Scientist: The target is the CdiI immunity protein domain-containing protein from Bacillus wiedmannii, and the binder is a nanobody.

Target sequence: MDKIPPILLTNIDTLDAVFQFLAGTFHQDTFYEDALKELLEETHKEYLQDAIVFLSEFLKNDYSSEEKREYIRYSADGIYFEGLEITPLEWLENIVEILKQTVRVY

Starting nanobody: EVQLQESGGGLVQAGGSLRLSCAASGSISKYFQTGWYRQAPGKQREVVAVIYSSGSTNYVDSVKGRFTISRDNAKNTVYLQMNSLKPEDTAVYYCNVLSLSLPPEEEWGKGTLVTVSS

The predicted pose of the binder on its target:
Amino acid sequence: MDKIPPILLTNIDTLDAVFQFLAGTFHQDTFYEDALKELLEETHKEYLQDAIVFLSEFLKNDYSSEEKREYIRYSADGIYFEGLEITPLEWLENIVEILKQTVRVY
Amino acid sequence: EVQLQESGGGLVQAGGSLRLSCAASGSISKYFQTGWYRQAPGKQREVVAVIYSSGSTNYVDSVKGRFTISRDNAKNTVYLQMNSLKPEDTAVYYCNVLSLSLPPEEEWGKGTLVTVSS
């Protein structure tokens, strides 16, 4: 980890969960779709449900949009957002929507 | 965008079998997940079975061993073989497809009614 954005000094439990999820799933040199396929097929449904919760909490918290984008870029460092033509925030919102659609069990 | 149409529903005795089909208006090969969901009167829609592009499958516990999902990309069709049907299986059954694009593409069929008499 080369640099920790300043917002990491507060709300550490949620931020740590977000980092561990994003860094573990979207590590360097990974295409996001392949990483998602692996996650969705191999990961316990309970963890995916937990991820929906802590990712949604992160997206709703009081940090500025720029602070959130910086943290997402730092955590999901294997994703080339410019090539996807999407902001890190929009990207994470779509990831959460995909998770919700795949674990929709009721 | 693809359009989905279910068929094969109807009235069947408990212990009987039905095969549901979901015909797509176009290619389904791009969709990571295809599945069957059901909604009983007064309940929320629930997953029944999913099949992934890899061929792996998952089922809700209440249908394991009785239902089989399959997918035929050449015919753009998803199937649900339902055996040993119970009155509790009575519901409207919907097929669904999901891509992993950004944003994700999800499509639902209009549903087919399955009624299992006791």
């Amino acid at each position: 980890m080369d640099k920790i954005p300043p917002i990491l000094l507060t709300n550490i439990d949620t931020l740590d969960a977000v980092f561990q999820f994003l860094a573990g799933t979207f590590h360097q040199d990974t295409f996001y779709e392949d990483a998602l396929k692996e996650l969705l097929e191999e990961t316990h449904k309970e963890y995916l449900q937990d991820a929906i919760v802590f990712l949604s909490e992160f997206l709703k918290n009081d940090y500025s949009s720029e602070e959130k984008r910086e943290y997402i870029r730092y955590s999901a460092d294997g994703i080339y957002f410019e090539g996807l033509e999407i902001t890190p925030l929009e990207w994470l919102e779509n990831i959460v929507e995909i998770l919700k659609q795949t674990v929709r069990v009721y | 965008e693809v359009q989905l149409q279910e068929s094969g529903g109807g009235l069947v005795q408990a212990g009987g079998s039905l095969r549901l089909s979901c015909a797509a208006s176009g290619s389904i090969s791009k969709y990571f997940q295809t599945g069957w969901y059901r909604q009983a009167p007064g309940k929320q829609r629930e997953v029944v079975a999913v099949i992934y592009s890899s061929g792996s499958t998952n089922y809700v516990d209440s249908v394991k061993g009785r239902f089989t999902i399959s997918r035929d990309n050449a015919k753009n069709t998803v199937y649900l073989q339902m055996n040993s049907l119970k009155p509790e299986d009575t519901a409207v059954y919907y097929c669904n497809v999901l891509s992993l694009s950004l944003p994700p593409e999800e499509e639902w069929g209009k549903g087919t009614l399955v009624t299992v008499s006791s």

Nothing here has been tested at the bench; the structures, and every effect on binding, are a model's predictions. In the first design, L100 in CDR3 becomes phenylalanine, L100->F. Is the variant expected to keep, gain or lose binding?

Colleague: Numbering simply runs along each chain, not by an antibody scheme. The binder's L100 sits against the target's E33, K37 and I98, and its backbone hydrogen-bonds to the target's Y32. The variant is likely to lose binding, by a large predicted margin, so the starting sequence remains the parent sequence. The model finds no reliable placement for F100, so there are no new contacts to read. Perhaps the larger ring is too bulky for the space leucine fills.

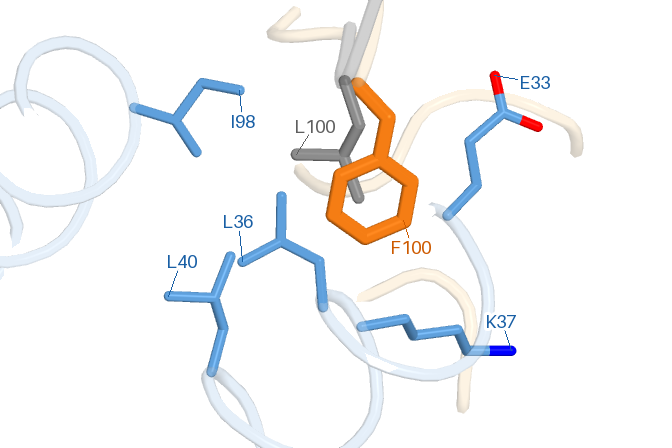
Close-up of L100->F, with the old side chain in gray, the new one in orange and the target's E33, L36, K37, L40 and I98 in blue. Dashes in these pictures mark polar contacts in a single prediction; the text counts only contacts that most of the models share.

Scientist: Next is E106->P, also in CDR3. The binder's E106 lies against the target's Q101 and forms a salt bridge with its R104. True or false: the substitution strengthens binding?

Colleague: False; binding is predicted to get much weaker, and the parent sequence stays as it was. The variant's pose can't be trusted, so its contacts are unknown. A plausible reason is charge: proline has none to offer the target's positive R104.

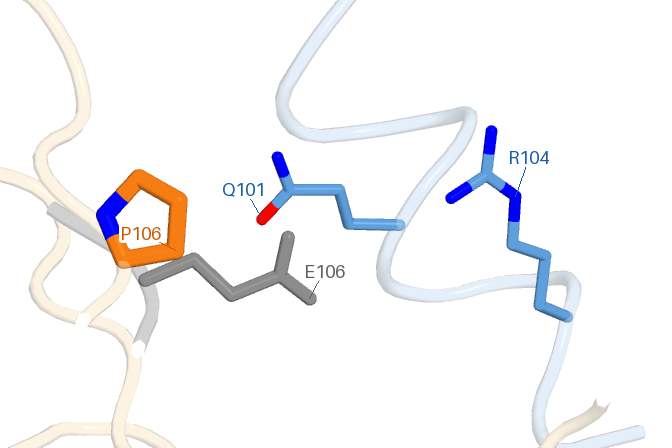
Close-up of E106->P beside the target's Q101 and R104.

Scientist: Back to L100, which still touches the target's E33, K37 and I98. What's the likely effect of L100->Y?

Colleague: Likely a loss in binding, again a large one in the predictions, so L100 stays. Y100 has no dependable modelled position either. Tyrosine is also a bulky ring, so the explanation suggested for phenylalanine, too much size, would fit here too.

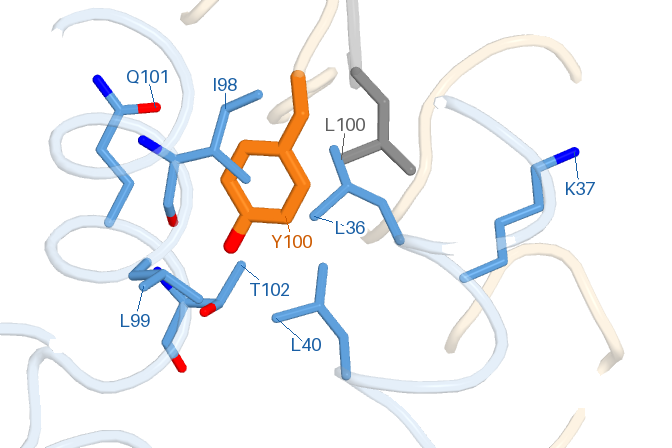
Close-up of L100->Y, the variant laid onto the earlier design's pose, with the target's L36, K37, L40, I98, L99, Q101 and T102.

Scientist: The fourth design makes two substitutions in CDR3, L102->F and P103->N. The binder's L102 touches the target's Y32 and N94, while P103 only grazes N94. How does the pair change affinity for the target?

Colleague: It probably lowers it, and by a lot, so neither substitution is carried forward. Neither new residue can be placed with confidence. Phenylalanine is larger than leucine and asparagine more polar than proline, and either change could be to blame; this design can't say which.

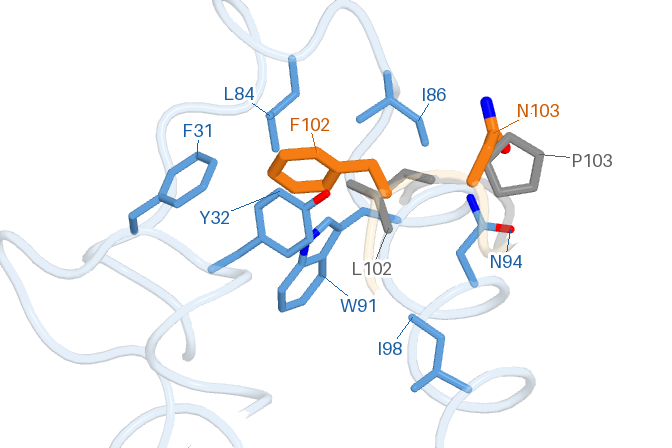
Close-up of L102->F with P103->N, the variant laid onto the earlier design's pose, with the target's F31, Y32, L84, I86, W91, N94 and I98.

Scientist: Now L102 is changed alone, to threonine. Starting from the same contacts with the target's Y32 and N94, what would you expect L102->T to do to the strength of binding, if anything?

Colleague: Probably weaken it, with a large predicted drop; the parent sequence is unchanged. There is no credible pose for T102. Threonine is smaller and more polar than leucine, so it probably gives up greasy contact that this spot relies on.

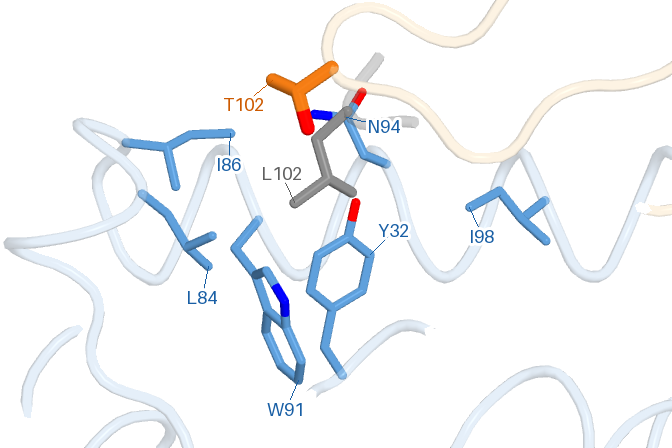
Close-up of L102->T, the variant laid onto the earlier design's pose, with the target's Y32, L84, I86, W91, N94 and I98.

Scientist: On to CDR1. The binder's F32 rests against the target's K37, L40 and E41. With F32->D, is binding expected to hold, rise or fall?

Colleague: It is expected to fall, plainly though less drastically than in the earlier designs, so F32 is kept. The model gives no firm position for D32. Aspartate lacks the ring that covers these target residues, and its negative charge would probably be unwelcome near the target's E41.

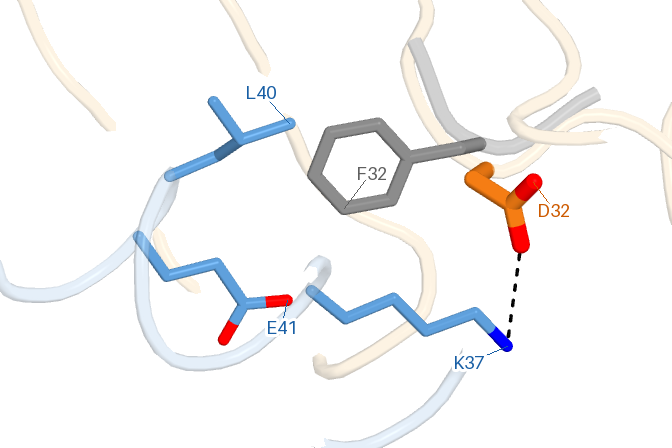
Close-up of F32->D beside the target's K37, L40 and E41.

Scientist: The binder's P104, in CDR3, contacts the target's N94, E97 and I98. True or false: P104->L strengthens binding?

Colleague: False; binding is predicted to be much weaker, and P104 stays. L104 has no trustworthy placement. The contacts don't explain why one greasy residue fails to replace another here, though losing proline's rigidity may matter.

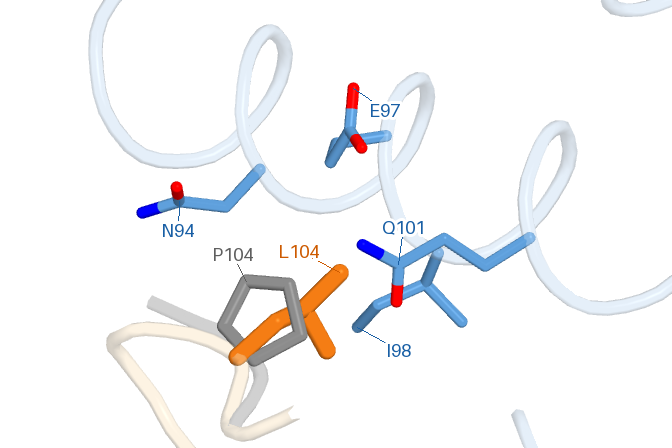
Close-up of P104->L, the variant laid onto the earlier design's pose, with the target's N94, E97, I98 and Q101.

Scientist: The next design pairs F32->Y in CDR1 with S53->D in CDR2. F32 touches the target's K37, L40 and E41; S53 just brushes K37. What's the likely effect?

Colleague: Likely a gain in binding, so both substitutions enter the parent sequence. In the model, the binder's Y32 keeps all three contacts and adds a hydrogen bond to the target's E41, while D53 forms a salt bridge with the target's K37. The binder's Y52 and S54 let go of E41. The new polar and charged pairings probably outweigh that, but the two substitutions came together, so their shares are unknown.

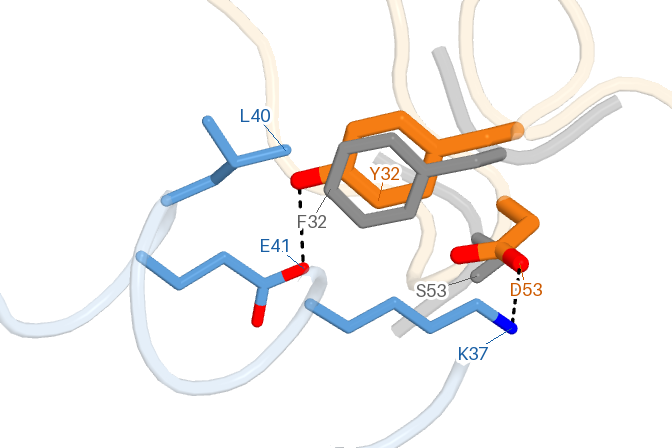
Close-up of F32->Y with S53->D beside the target's K37, L40 and E41.

Scientist: From that parent, Y32->K is combined with L98->T in CDR3. Y32 has the contacts just described, and the binder's L98 touches the target's Q101. How does this change affinity?

Colleague: It probably lowers it sharply, so the parent sequence keeps Y32 and L98. Neither new side chain has a reliable modelled position. Lysine removes the aromatic ring and threonine trims a greasy contact; the design doesn't separate the two effects.

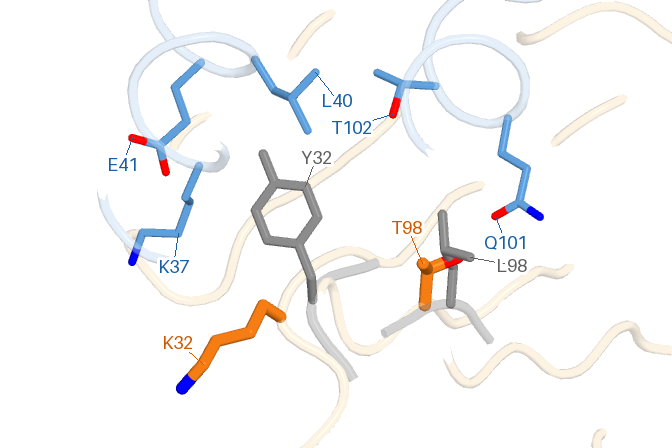
Close-up of Y32->K with L98->T, with the target's K37, L40, E41, Q101 and T102.

Scientist: And Y32->R alone? The residue it replaces touches the target's K37, L40 and E41 and hydrogen-bonds to E41. What would that do to the strength of binding, if anything?

Colleague: Probably weaken it, with a large predicted loss, so Y32 remains. R32 can't be placed confidently. Arginine might seem suited to the target's negative E41, but it lacks the ring and brings positive charge close to the target's K37.

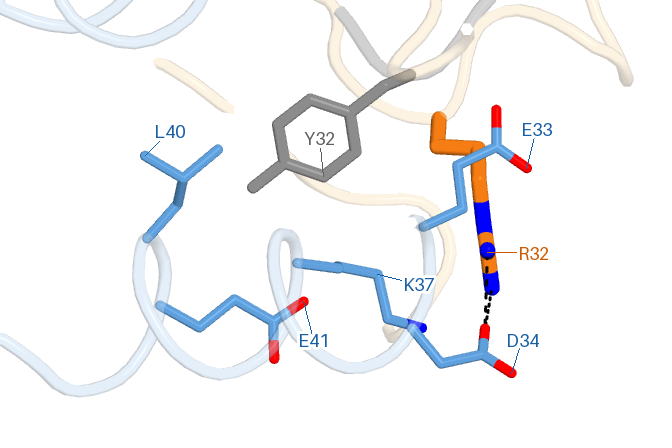
Close-up of Y32->R, with the target's E33, D34, K37, L40 and E41.

Scientist: E105 in CDR3 has no steady contact with the target. Is the E105->Y variant expected to keep, gain or lose binding?

Colleague: It is expected to gain binding, so Y105 joins the parent sequence. Yet Y105 has no steady target contact either. Instead, the whole modelled pose shifts: the binder's N58 reaches the target's V105, L98 moves from Q101 to I98, and L100 gains L36 but loses its backbone hydrogen bond to the target's Y32. The binder's V50 also leaves V105. The contacts don't show why tyrosine would cause this.

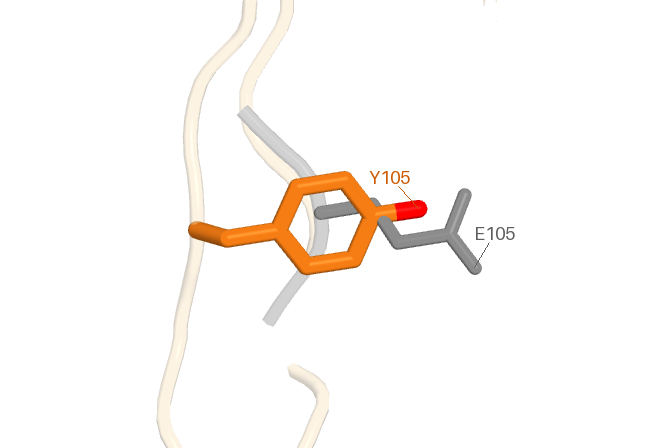
Close-up of E105->Y, the old binder laid onto the new pose, with no target residue close enough to be drawn.

Scientist: With that shifted pose as the parent, Y32->R comes up again. Y32 still touches the target's K37, L40 and E41, with the hydrogen bond to E41. True or false: it strengthens binding now?

Colleague: False; binding is again predicted to become much weaker, and Y32 stays. The new background doesn't rescue arginine, which still lacks a believable placement. The same inference holds: the ring is missing, and a positive charge sits near the target's K37.

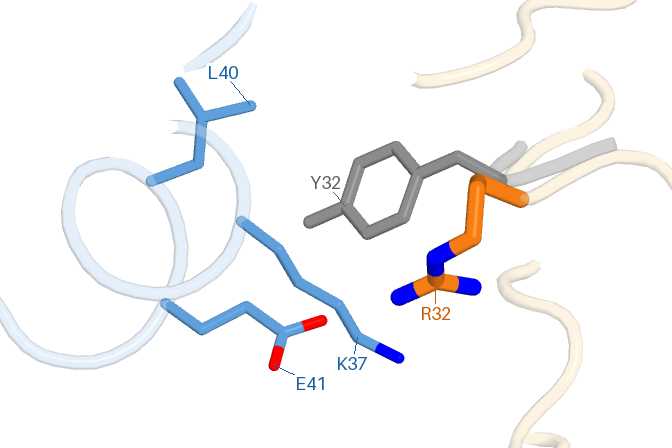
Close-up of Y32->R in the newer parent, the variant laid onto the earlier design's pose, with the target's K37, L40 and E41.

Scientist: In CDR2, the binder's N58 now lies against the target's V105. What's the likely effect of N58->G?

Colleague: Likely a gain in binding, so G58 is carried forward. Glycine itself only skims the target's V105 and Y106. Next to it, though, the binder's Y59 gains a backbone-to-backbone hydrogen bond with Y106, while V47 loses touch with the target's R104. Perhaps removing the side chain lets the two backbones come together.

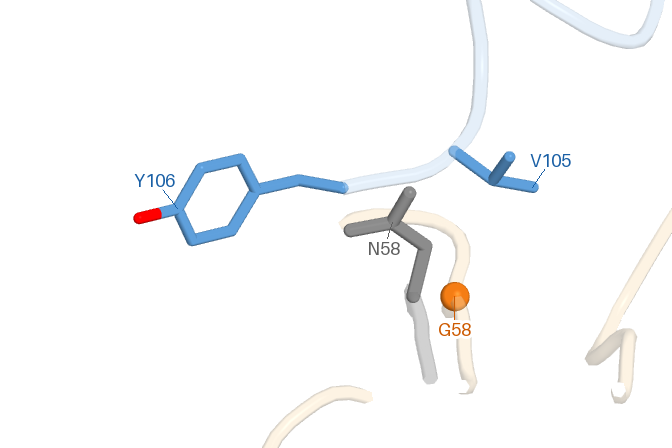
Close-up of N58->G beside the target's V105 and Y106.

Scientist: Y59 holds that backbone-to-backbone hydrogen bond with the target's Y106. How does Y59->F change affinity?

Colleague: It probably leaves it unchanged, and the parent sequence keeps Y59. F59 makes the same hydrogen bond in the model. That makes sense, since the bond belongs to the backbone and not to the side chain being altered.

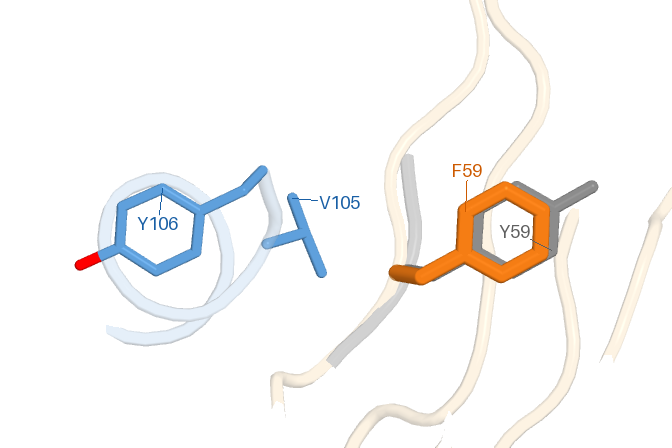
Close-up of Y59->F beside the target's V105 and Y106.

Scientist: The same kind of change can be made at Y52 in CDR2, which makes only slight contact with the target's V105. What would Y52->F do to the strength of binding, if anything?

Colleague: Probably weaken it, so Y52 stays. F52 has no steady contact. Elsewhere in the model, the binder's Y32 loses its hydrogen bond to the target's E41 and Y59 loses its backbone bond to Y106, while V47 regains R104 and V50 regains V105. Losing two hydrogen bonds may explain the drop, but how position 52 causes it isn't clear.

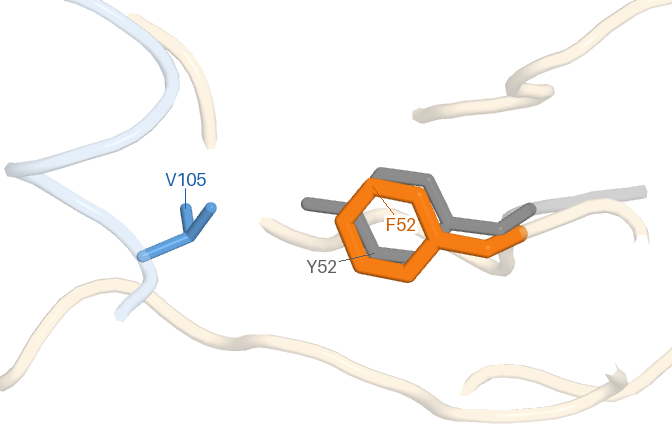
Close-up of Y52->F beside the target's V105.

Scientist: Y32 still touches the target's K37, L40 and E41 and hydrogen-bonds to E41. If it becomes isoleucine, Y32->I, does the variant keep, gain or lose binding?

Colleague: It likely loses binding, by a large predicted margin, so Y32 is retained. This time there is a pose to read: I32 touches the target's L36, K37 and L40, but not E41. The binder's Y52 and S54 pick up E41 instead, and L100 trades L36 and L40 for E33. Isoleucine is greasy but has neither ring nor hydroxyl, which probably matters here.

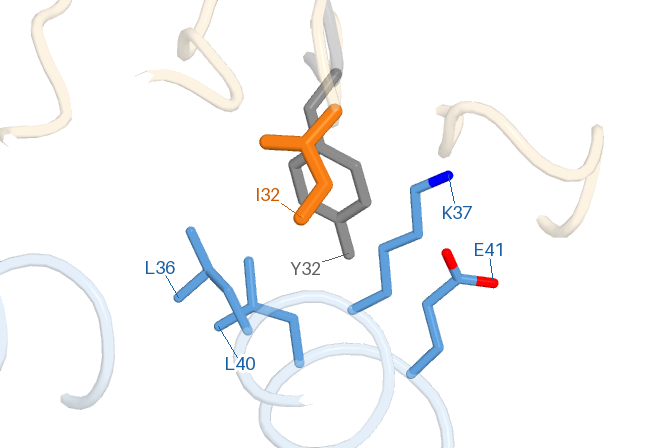
Close-up of Y32->I, with the target's L36, K37, L40 and E41.

Scientist: Another design joins G58->K in CDR2 with L102->Y in CDR3. G58 skims the target's V105 and Y106; the binder's L102 now touches the target's Y32, I79 and L84. True or false: the pair strengthens binding?

Colleague: False; binding is predicted to be far weaker, and neither substitution is kept. Neither new residue has a dependable position. Both side chains are larger than those they replace, so crowding is a reasonable guess, but at which position remains open.

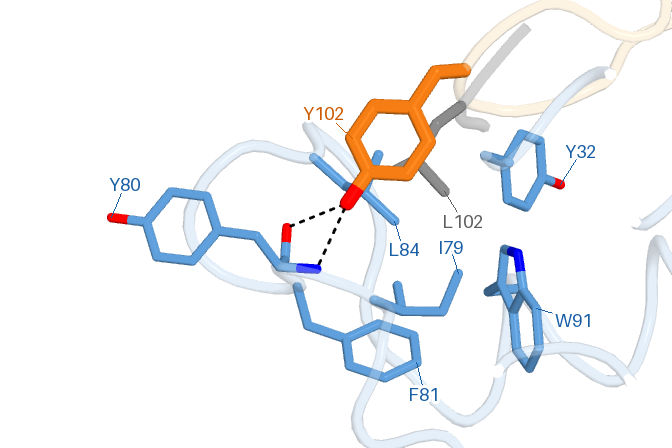
Close-up of L102->Y, with the target's Y32, I79, Y80, F81, L84 and W91.

Scientist: Which sequence comes out best overall?

Colleague: The parent sequence that took on N58->G. It carries F32->Y, S53->D, N58->G and E105->Y, and its predicted gain over the starting nanobody is large.

Best design: EVQLQESGGGLVQAGGSLRLSCAASGSISKYYQTGWYRQAPGKQREVVAVIYDSGSTGYVDSVKGRFTISRDNAKNTVYLQMNSLKPEDTAVYYCNVLSLSLPPYEEWGKGTLVTVSS

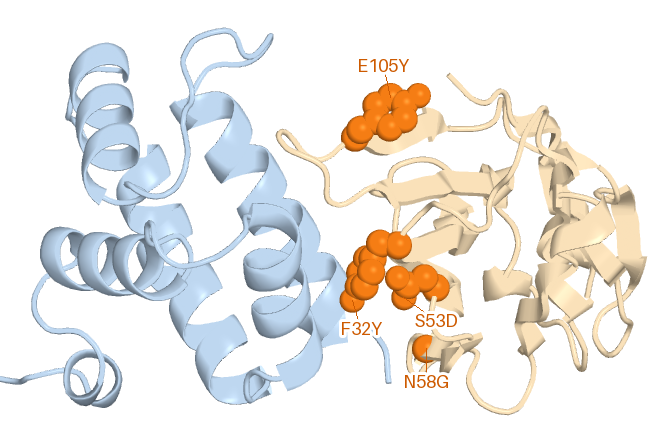
The whole final complex, with the target in pale blue, the binder in pale orange and the side chains that differ from the start as orange spheres.

Scientist: So what does this target want from a binder?

Colleague: At binder position 32, the predictions favor tyrosine, an aromatic ring with a hydroxyl, against the target's K37, L40 and E41. Aspartate, arginine and isoleucine all fare worse there, as does lysine, though that was tried only alongside L98->T. At 53, a negative charge facing the target's K37 looks useful, but it was never tested apart from F32->Y.

In CDR3, the predictions favor leucine at 100 and 102, against the target's greasy patches. Larger rings at 100 and threonine at 102 are best avoided; rings at 102 also fail, but only in paired designs. P104 is better kept than swapped for leucine. So is E106 rather than proline, although the salt bridge to the target's R104 comes from the binder's E46 in the final model.

Along the edge near the target's V105 and Y106, glycine suits 58, and 59 contributes through its backbone, so phenylalanine is tolerated there. Tyrosine is favored over phenylalanine at 52, and over glutamate at 105, for reasons the contacts leave unclear.